The target was methylated-DNA--[protein]-cysteine S-methyltransferase, or a domain of it.

Target sequence: MTDFQQLCYQTLKARVPAGKVITYAGLAQLINHPKAHRAVGSAMNKNPFAPEVPCHRVVKSNGELGGFAQDIKIKIKRLQKEGVQVINNKIVDFKTKVVKTI

Starting nanobody, numbered sequentially rather than by an antibody scheme: EVQLVESGGGVVQPGGSLRLSCAASGFTLRVYPMYWYRQAAGIERELIAAISFEGRIKYVDSVKGRFTISRDNSENTMYLQMNSLRAEDTGLYYCARKDGVFFGRTRVSDMSSWGQGTLVTVSS

The predicted pose of the binder on its target:
Amino acid sequence: MTDFQQLCYQTLKARVPAGKVITYAGLAQLINHPKAHRAVGSAMNKNPFAPEVPCHRVVKSNGELGGFAQDIKIKIKRLQKEGVQVINNKIVDFKTKVVKTI
Amino acid sequence: EVQLVESGGGVVQPGGSLRLSCAASGFTLRVYPMYWYRQAAGIERELIAAISFEGRIKYVDSVKGRFTISRDNSENTMYLQMNSLRAEDTGLYYCARKDGVFFGRTRVSDMSSWGQGTLVTVSS
């Protein structure tokens, strides 16, 4: 476990509740590492605490879901259980659902 | 390498005070849940105080009002201020780090890293 991974997981759990999403870049901004969006993606891939650390709530900047097809199916199931609709791999009402990061 | 080093233990009379330090190296203390445990002779380690990532603090009932946990990010160090010490407070004091996000899982087996301990003896 690296400090960067730990910071990502703690911040994601604390700041992105059920019913909301965040972008990879948005989470990078929240942890004061605004250039680290690829490293955030790696931390989400390595997350051993799913679903308690809710990596399924981390999406692309255009509101599309990322990852492998099997991972995408799991993300959709978890998001829909939380009241976040997904159509064509894209968050419905993305601007309303995304956490503002300034 | 992850290391935790406790210091500040010693011999003190009942009613006295001690300040323990837990110096961290190889990681940033602030981003992990951090815990103080103590172990009296013949007893398992017991939780006494904890501080979360967000700064939430827990104490067990036997130390509430007497002990204060804190941390100093610039020193990468956690502290335990112990006031009004009693004979029952005698033991080895350990700090511990836990990986992940669960603050309330406080069994000894839930901790990821431990210090070597610092001895506190409260004797008349």

All structures and effects on binding were computed, and none was measured experimentally.

Trial 1 made the binder mutations V31I, F102S and G104D. V31 in CDR1 lay against target D3, Q6 and L7, with a backbone hydrogen bond to Q6. In CDR3, F102 rested on target E52, and G104 had no lasting contact. Together the mutations were predicted to improve binding, and the variant became the running best. I31 kept the valine's contacts, S102 only grazed target E52, D104 made no stable contact, and binder V101 gained packing against E52. The larger isoleucine may have filled its site better, but no mutation was isolated here.

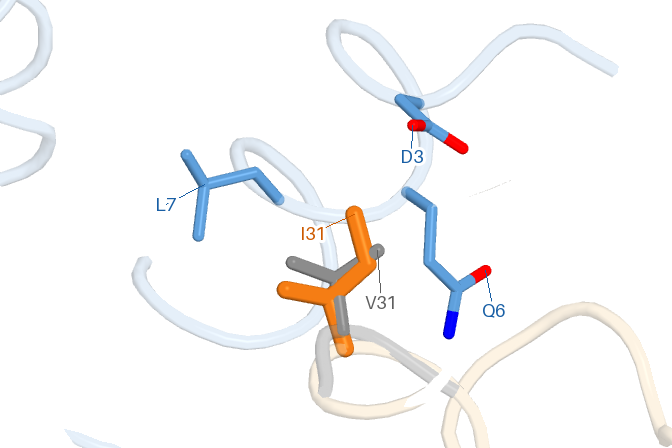
V31I beside target D3, Q6 and L7, with the old side chain in gray, the new one in orange and target residues in blue. Throughout, dashed lines are the polar contacts of just the one model drawn; the text counts only contacts that most of the models share.

Trial 2 combined F27H, G100N and S102M. F27 in CDR1 brushed target D3, S102 brushed target E52, and the G100 backbone hydrogen-bonded to target Q6 and Q10. For this variant, predicted binding strength shrank sharply. No reliable bound structure emerged. An asparagine side chain may have crowded the spot where glycine brought the backbone close to the target, although any of the mutations could have contributed.

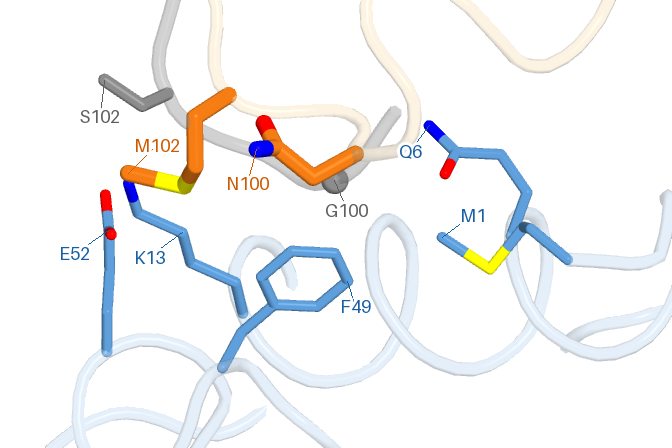
G100N and S102M overlaid on the earlier pose, with target M1, Q6, K13, F49 and E52.

Trial 3 introduced R105L in CDR3, where the arginine made only glancing contact with target E52. The mutation left predicted affinity about unchanged and was not kept. L105 made no persistent contact, suggesting that the arginine's positive charge had gained little from the nearby glutamate.

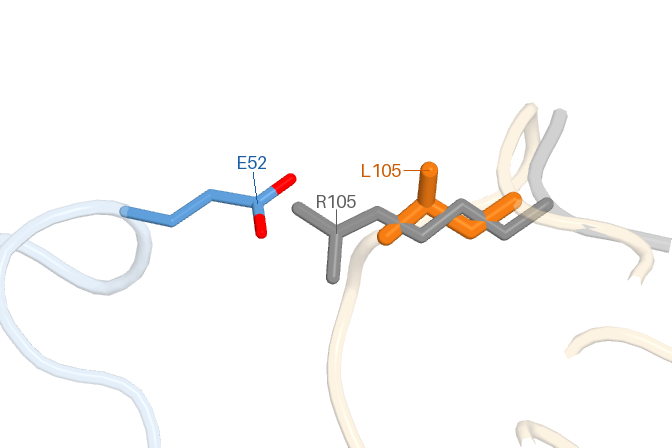
R105L and target E52.

Trial 4 made F53S in CDR2, replacing a ring that lay against target L7 and Q10. What F53S produced was much weaker predicted binding. The variant could not be placed on the target with confidence, probably because a small polar serine could not supply the ring's broad packing surface.

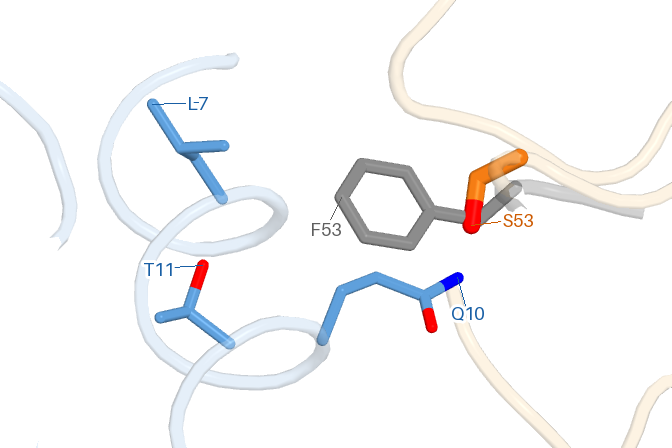
F53S superimposed on the earlier pose, with target L7, Q10 and T11.

Trial 5 changed CDR1 with T28N, I31S and Y32Q. T28 hydrogen-bonded to target D3 through both backbone and side chain, I31 covered target D3, Q6 and L7, and Y32 bonded to D3 while resting on Q6. The combination was predicted to impair binding severely. Its binding mode was unresolved. Replacing hydrophobic and aromatic side chains with polar ones plausibly stripped packing from this stretch of target helix, but the individual effects could not be separated.

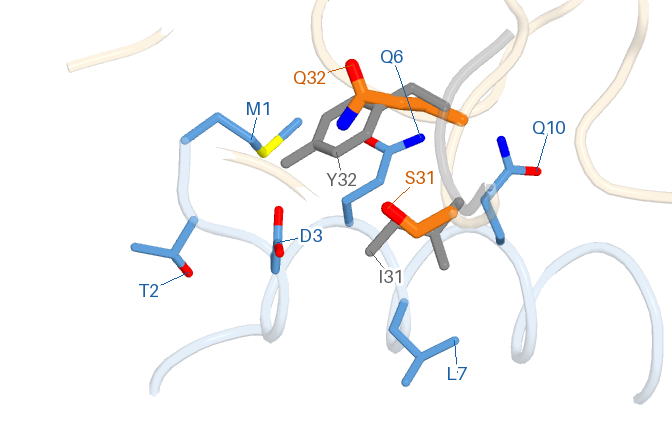
I31S and Y32Q overlaid on the earlier pose, near target D3, Q6 and L7.

Trial 6 introduced D99W in CDR3, where the aspartate lay against target M1. For the D99W variant, predicted binding strength persisted at about the same level, and the running best was retained. W99 packed against target F49 instead. Binder V101 also reached F49, and binder E54 met target A14, but V101 left target Y9 and binder G100 lost its backbone bonds to target Q6 and Q10. The gains and losses appeared to cancel.

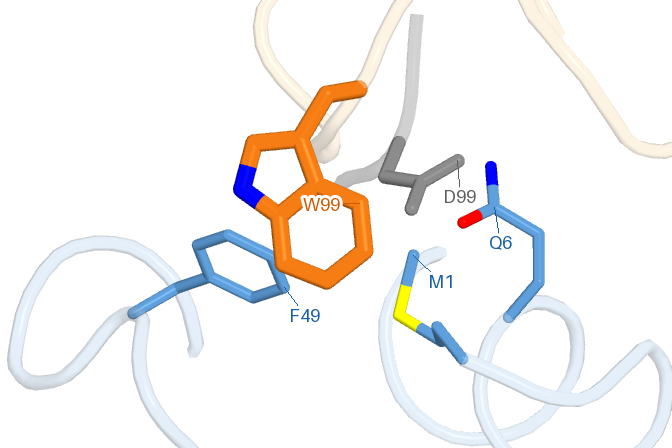
D99W with target M1, Q6 and F49.

Trial 7 made Y32T alone, replacing the tyrosine that hydrogen-bonded to target D3 and leaned on target Q6. The mutation lowered predicted affinity greatly, and no dependable complex was obtained. Threonine also carries a hydroxyl, but it was probably too short to reach D3 and had no ring to lay against Q6.

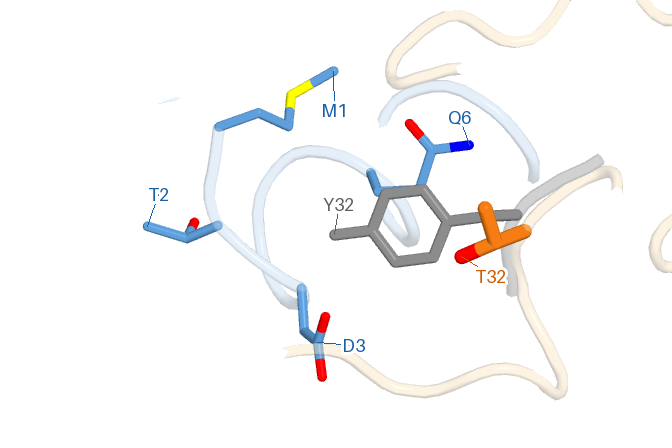
Y32T placed on the earlier pose, with target M1, T2, D3 and Q6.

Trial 8 made S102F, restoring the starting residue where serine only skimmed target E52. What S102F produced was tighter predicted binding, and the variant became the running best. F102 packed against target F49 and E52, while binder V101 gave up its E52 contact. The ring probably suited the aromatic F49 and the aliphatic part of E52 in this target loop. The result also implied that the gain in trial 1 had come from V31I, G104D or both, despite F102S.

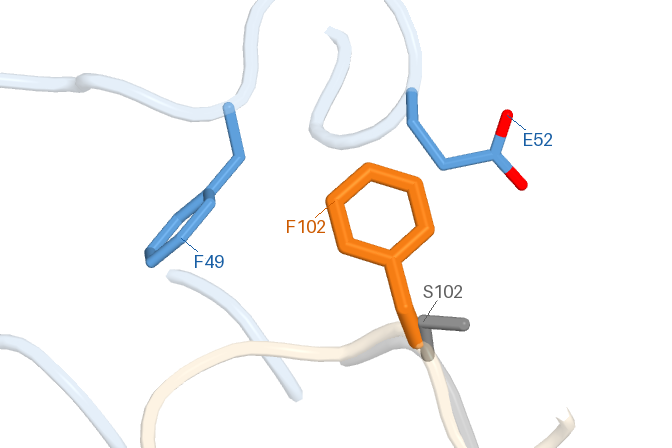
S102F with target F49 and E52.

Trial 9 introduced P33F in CDR1, where the proline had marginal contact with target Q6 and Q10. P33F was predicted to improve binding, and it was carried forward. F33 itself had no stable contact with the target, but the backbone of binder I31 gained a hydrogen bond to target Q10 as that of binder G100 lost one. The benefit seemed indirect, perhaps because removing the proline's constraint let CDR1 settle differently against the helix.

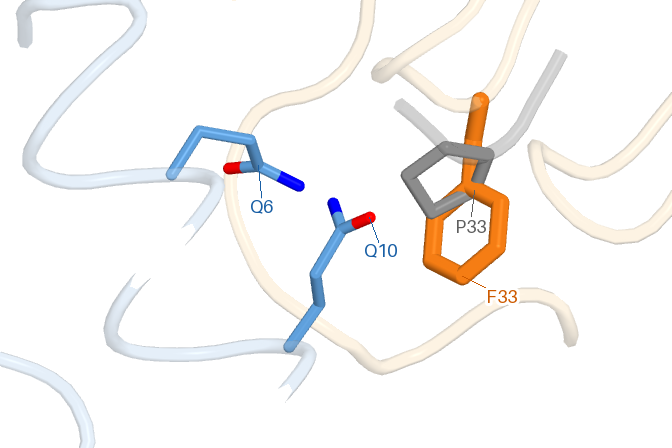
P33F near target Q6 and Q10.

Trial 10 made F53Y, at a phenylalanine that by then packed only against target Q10. For the F53Y variant, predicted binding strength grew, making it the running best. Y53 rested on the same glutamine and formed no new hydrogen bond to the target, so the contacts did not explain the gain. The hydroxyl may have suited the polar surroundings while the ring preserved the packing.

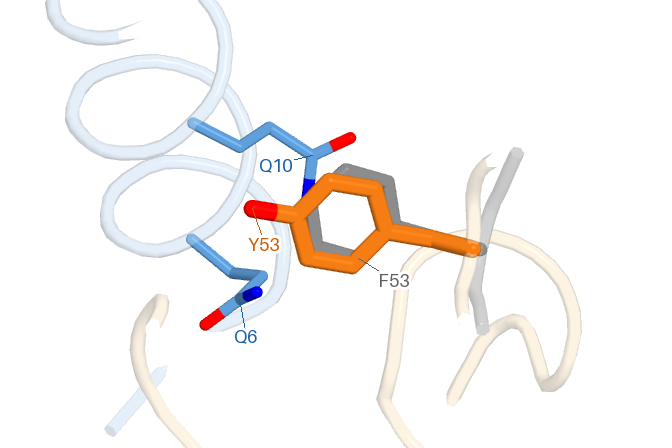
F53Y beside target Q6 and Q10.

Trial 11 introduced V101L in CDR3, where the valine sat among target Y9, Q10, K13 and V53. The mutation lowered modelled affinity steeply. L101 touched the same residues, so no lost contact accounted for the drop. One possibility was that this site between target helix and loop fitted the compact, β-branched valine and accepted the longer leucine only with strain.

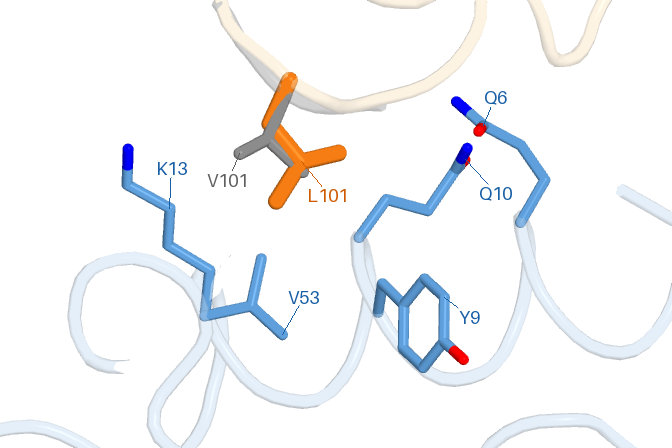
V101L among target Q6, Y9, Q10, K13 and V53.

Trial 12 made Y53S, exchanging the ring that rested on target Q10. What Y53S produced was far weaker computed binding. S53 formed a hydrogen bond to Q10, but this apparently could not make up for the lost aromatic packing, in agreement with the result for serine in trial 4.

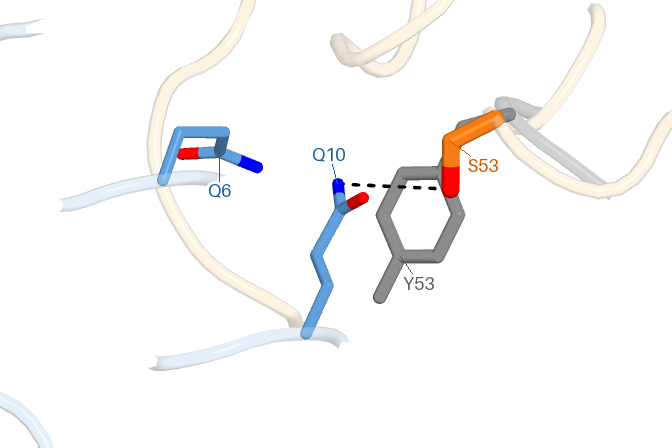
Y53S with target Q6 and Q10.

Trial 13 made Y53H at the same tyrosine over target Q10. Y53H was predicted to impair binding, though less than Y53S. H53 still lay against Q10, but the backbone bond from binder I31 to that residue disappeared. The smaller, more polar ring seemed to be only a partial substitute, and may have held the glutamine less well in position.

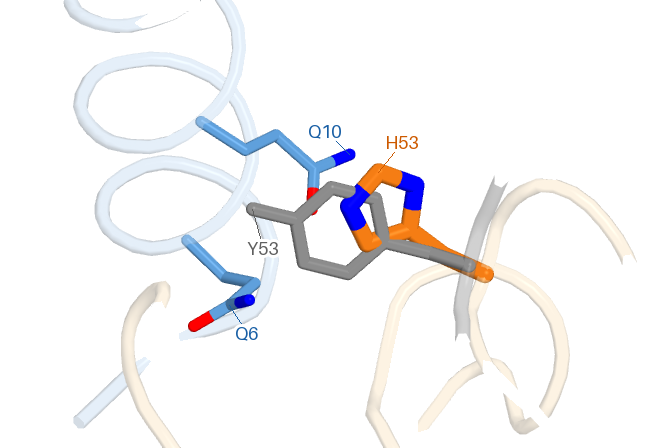
Y53H next to target Q6 and Q10.

Trial 14 combined I31V, D99P and F102Y. I31 packed against target D3, Q6 and L7, with backbone bonds to target Q6 and Q10. D99 touched target M1, and F102 lay on target F49 and E52. For this variant, predicted binding strength shrank. P99 and Y102 kept their predecessors' contacts, whereas V31 lost the packing against D3 and the bond to Q10. This pointed toward the shorter side chain at position 31, although the proline's rigidity or the added hydroxyl could also have been responsible.

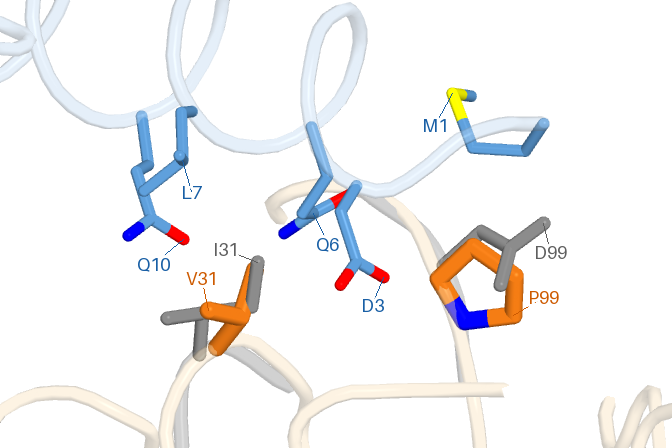
I31V and D99P with target M1, D3, Q6, L7 and Q10.

Trial 15 combined F27N, Y32R and D99F. F27 grazed target D3, and D99 rested on target M1. Y32 hydrogen-bonded to both the backbone and side chain of target D3 and packed against it and target Q6. The mutations lowered expected affinity drastically, leaving no trustworthy bound arrangement. Loss of the tyrosine was a likely cause given trial 7, since a flexible arginine would hardly reproduce its geometry despite a charge complementary to D3. Y32R was not tested alone, however.

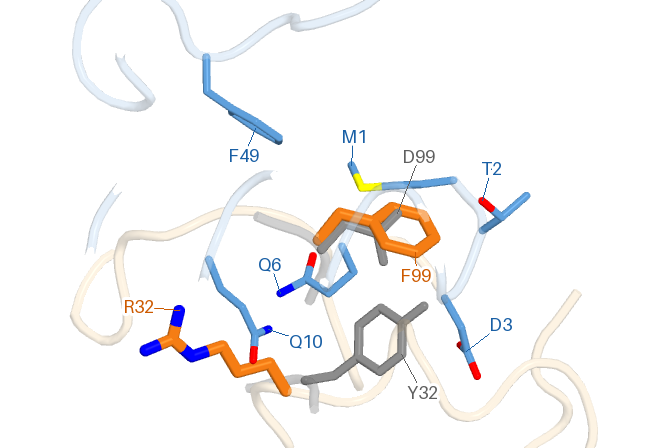
Y32R and D99F overlaid on the earlier pose, near target M1, D3, Q6 and F49.

Trial 16 introduced D99T at the aspartate adjoining target M1. What D99T produced was essentially unaltered predicted binding, and it was not adopted. T99 kept the contact with M1. Together with D99W, this suggested that the position did not need a negative charge and tolerated quite different sizes.

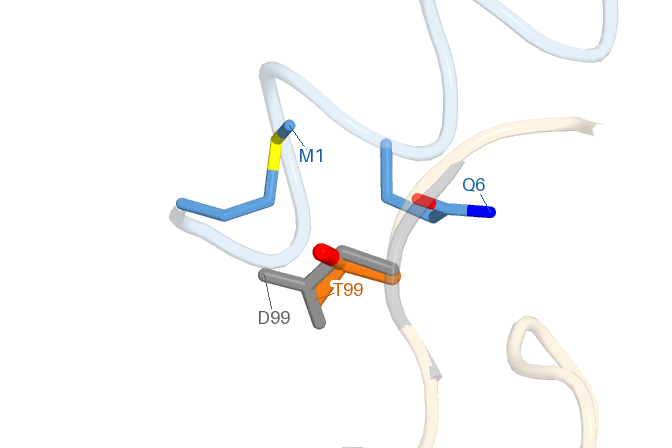
D99T with target M1 and Q6.

Trial 17 made T28F, replacing the threonine whose backbone and hydroxyl both hydrogen-bonded to target D3. T28F severely impaired modelled binding, and the variant had no well-defined position on the target. Either the missing hydroxyl or the bulk of the ring could have been the cause.

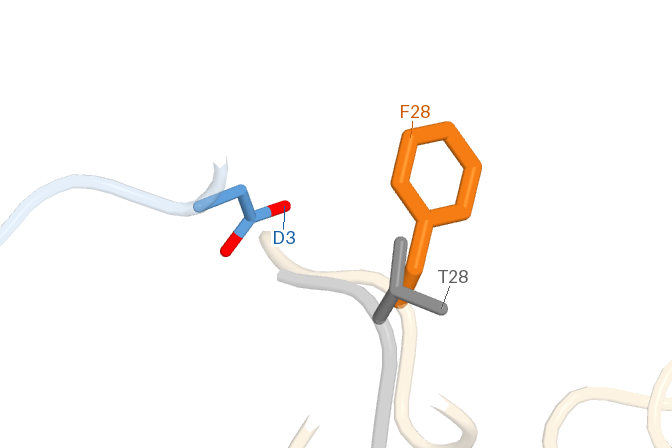
T28F superimposed on the earlier pose, with target D3.

Trial 18 made T28A at the same threonine bonded to target D3. For the T28A variant, predicted binding strength persisted with little change, and the running best stood. A28 kept the backbone bond to D3 without the side-chain bond. The hydroxyl therefore seemed dispensable, which made bulk the likelier problem with phenylalanine.

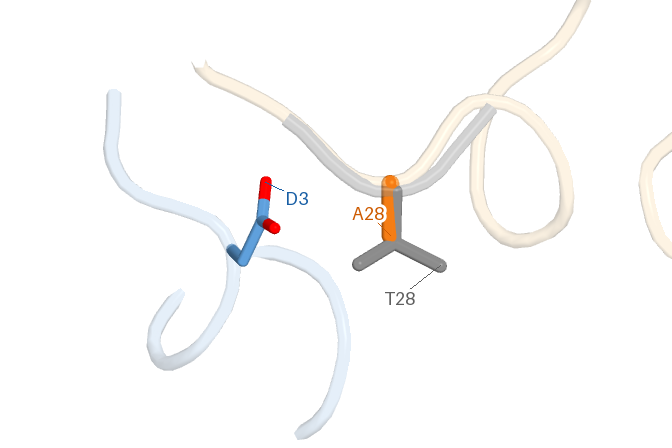
T28A beside target D3.

The best design overall was that of trial 10, which carried V31I, P33F, F53Y and G104D, with F102 restored. It was predicted to bind far better than the starting nanobody, and its interface was modelled with confidence.

Final sequence: EVQLVESGGGVVQPGGSLRLSCAASGFTLRIYFMYWYRQAAGIERELIAAISYEGRIKYVDSVKGRFTISRDNSENTMYLQMNSLRAEDTGLYYCARKDGVFFDRTRVSDMSSWGQGTLVTVSS

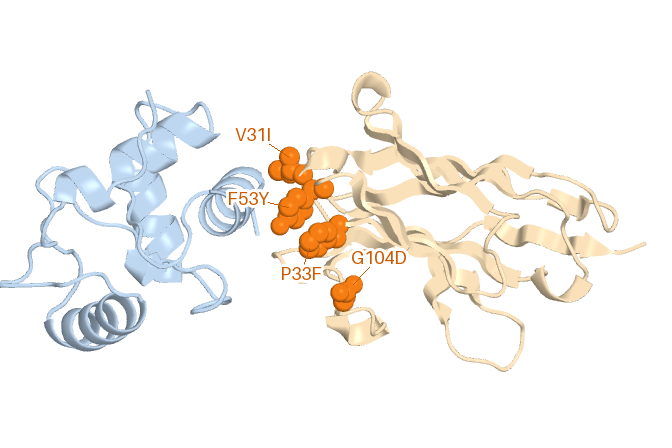
The final complex, with the target in pale blue, the binder in pale orange and side chains that differ from the start as orange spheres.

The predictions favored a binder that covered the target helix from D3 to K13 and reached the loop bearing F49, E52 and V53. In CDR1, they favored a small residue at position 28 with its backbone bonded to target D3, and tyrosine at 32 to bond to D3 and pack against target Q6. Isoleucine at 31 covered target D3, Q6 and L7, although its advantage was never isolated, nor was any role for binder D104. Phenylalanine was preferred to proline at 33, apparently for an indirect reason.

In CDR2, the predictions favored an aromatic ring at position 53 against target Q10, with tyrosine the best of those tried. In CDR3, they favored a compact valine at 101 among target Y9, Q10, K13 and V53, phenylalanine at 102 against target F49 and E52, and, less certainly, glycine at 100 with its backbone bonded to target Q6. Binder positions 99 and 105 tolerated the single mutations tried. The changes to avoid, by these predictions, were a bulky ring at 28, loss of the tyrosine at 32, serine or histidine at 53, leucine at 101 and serine at 102.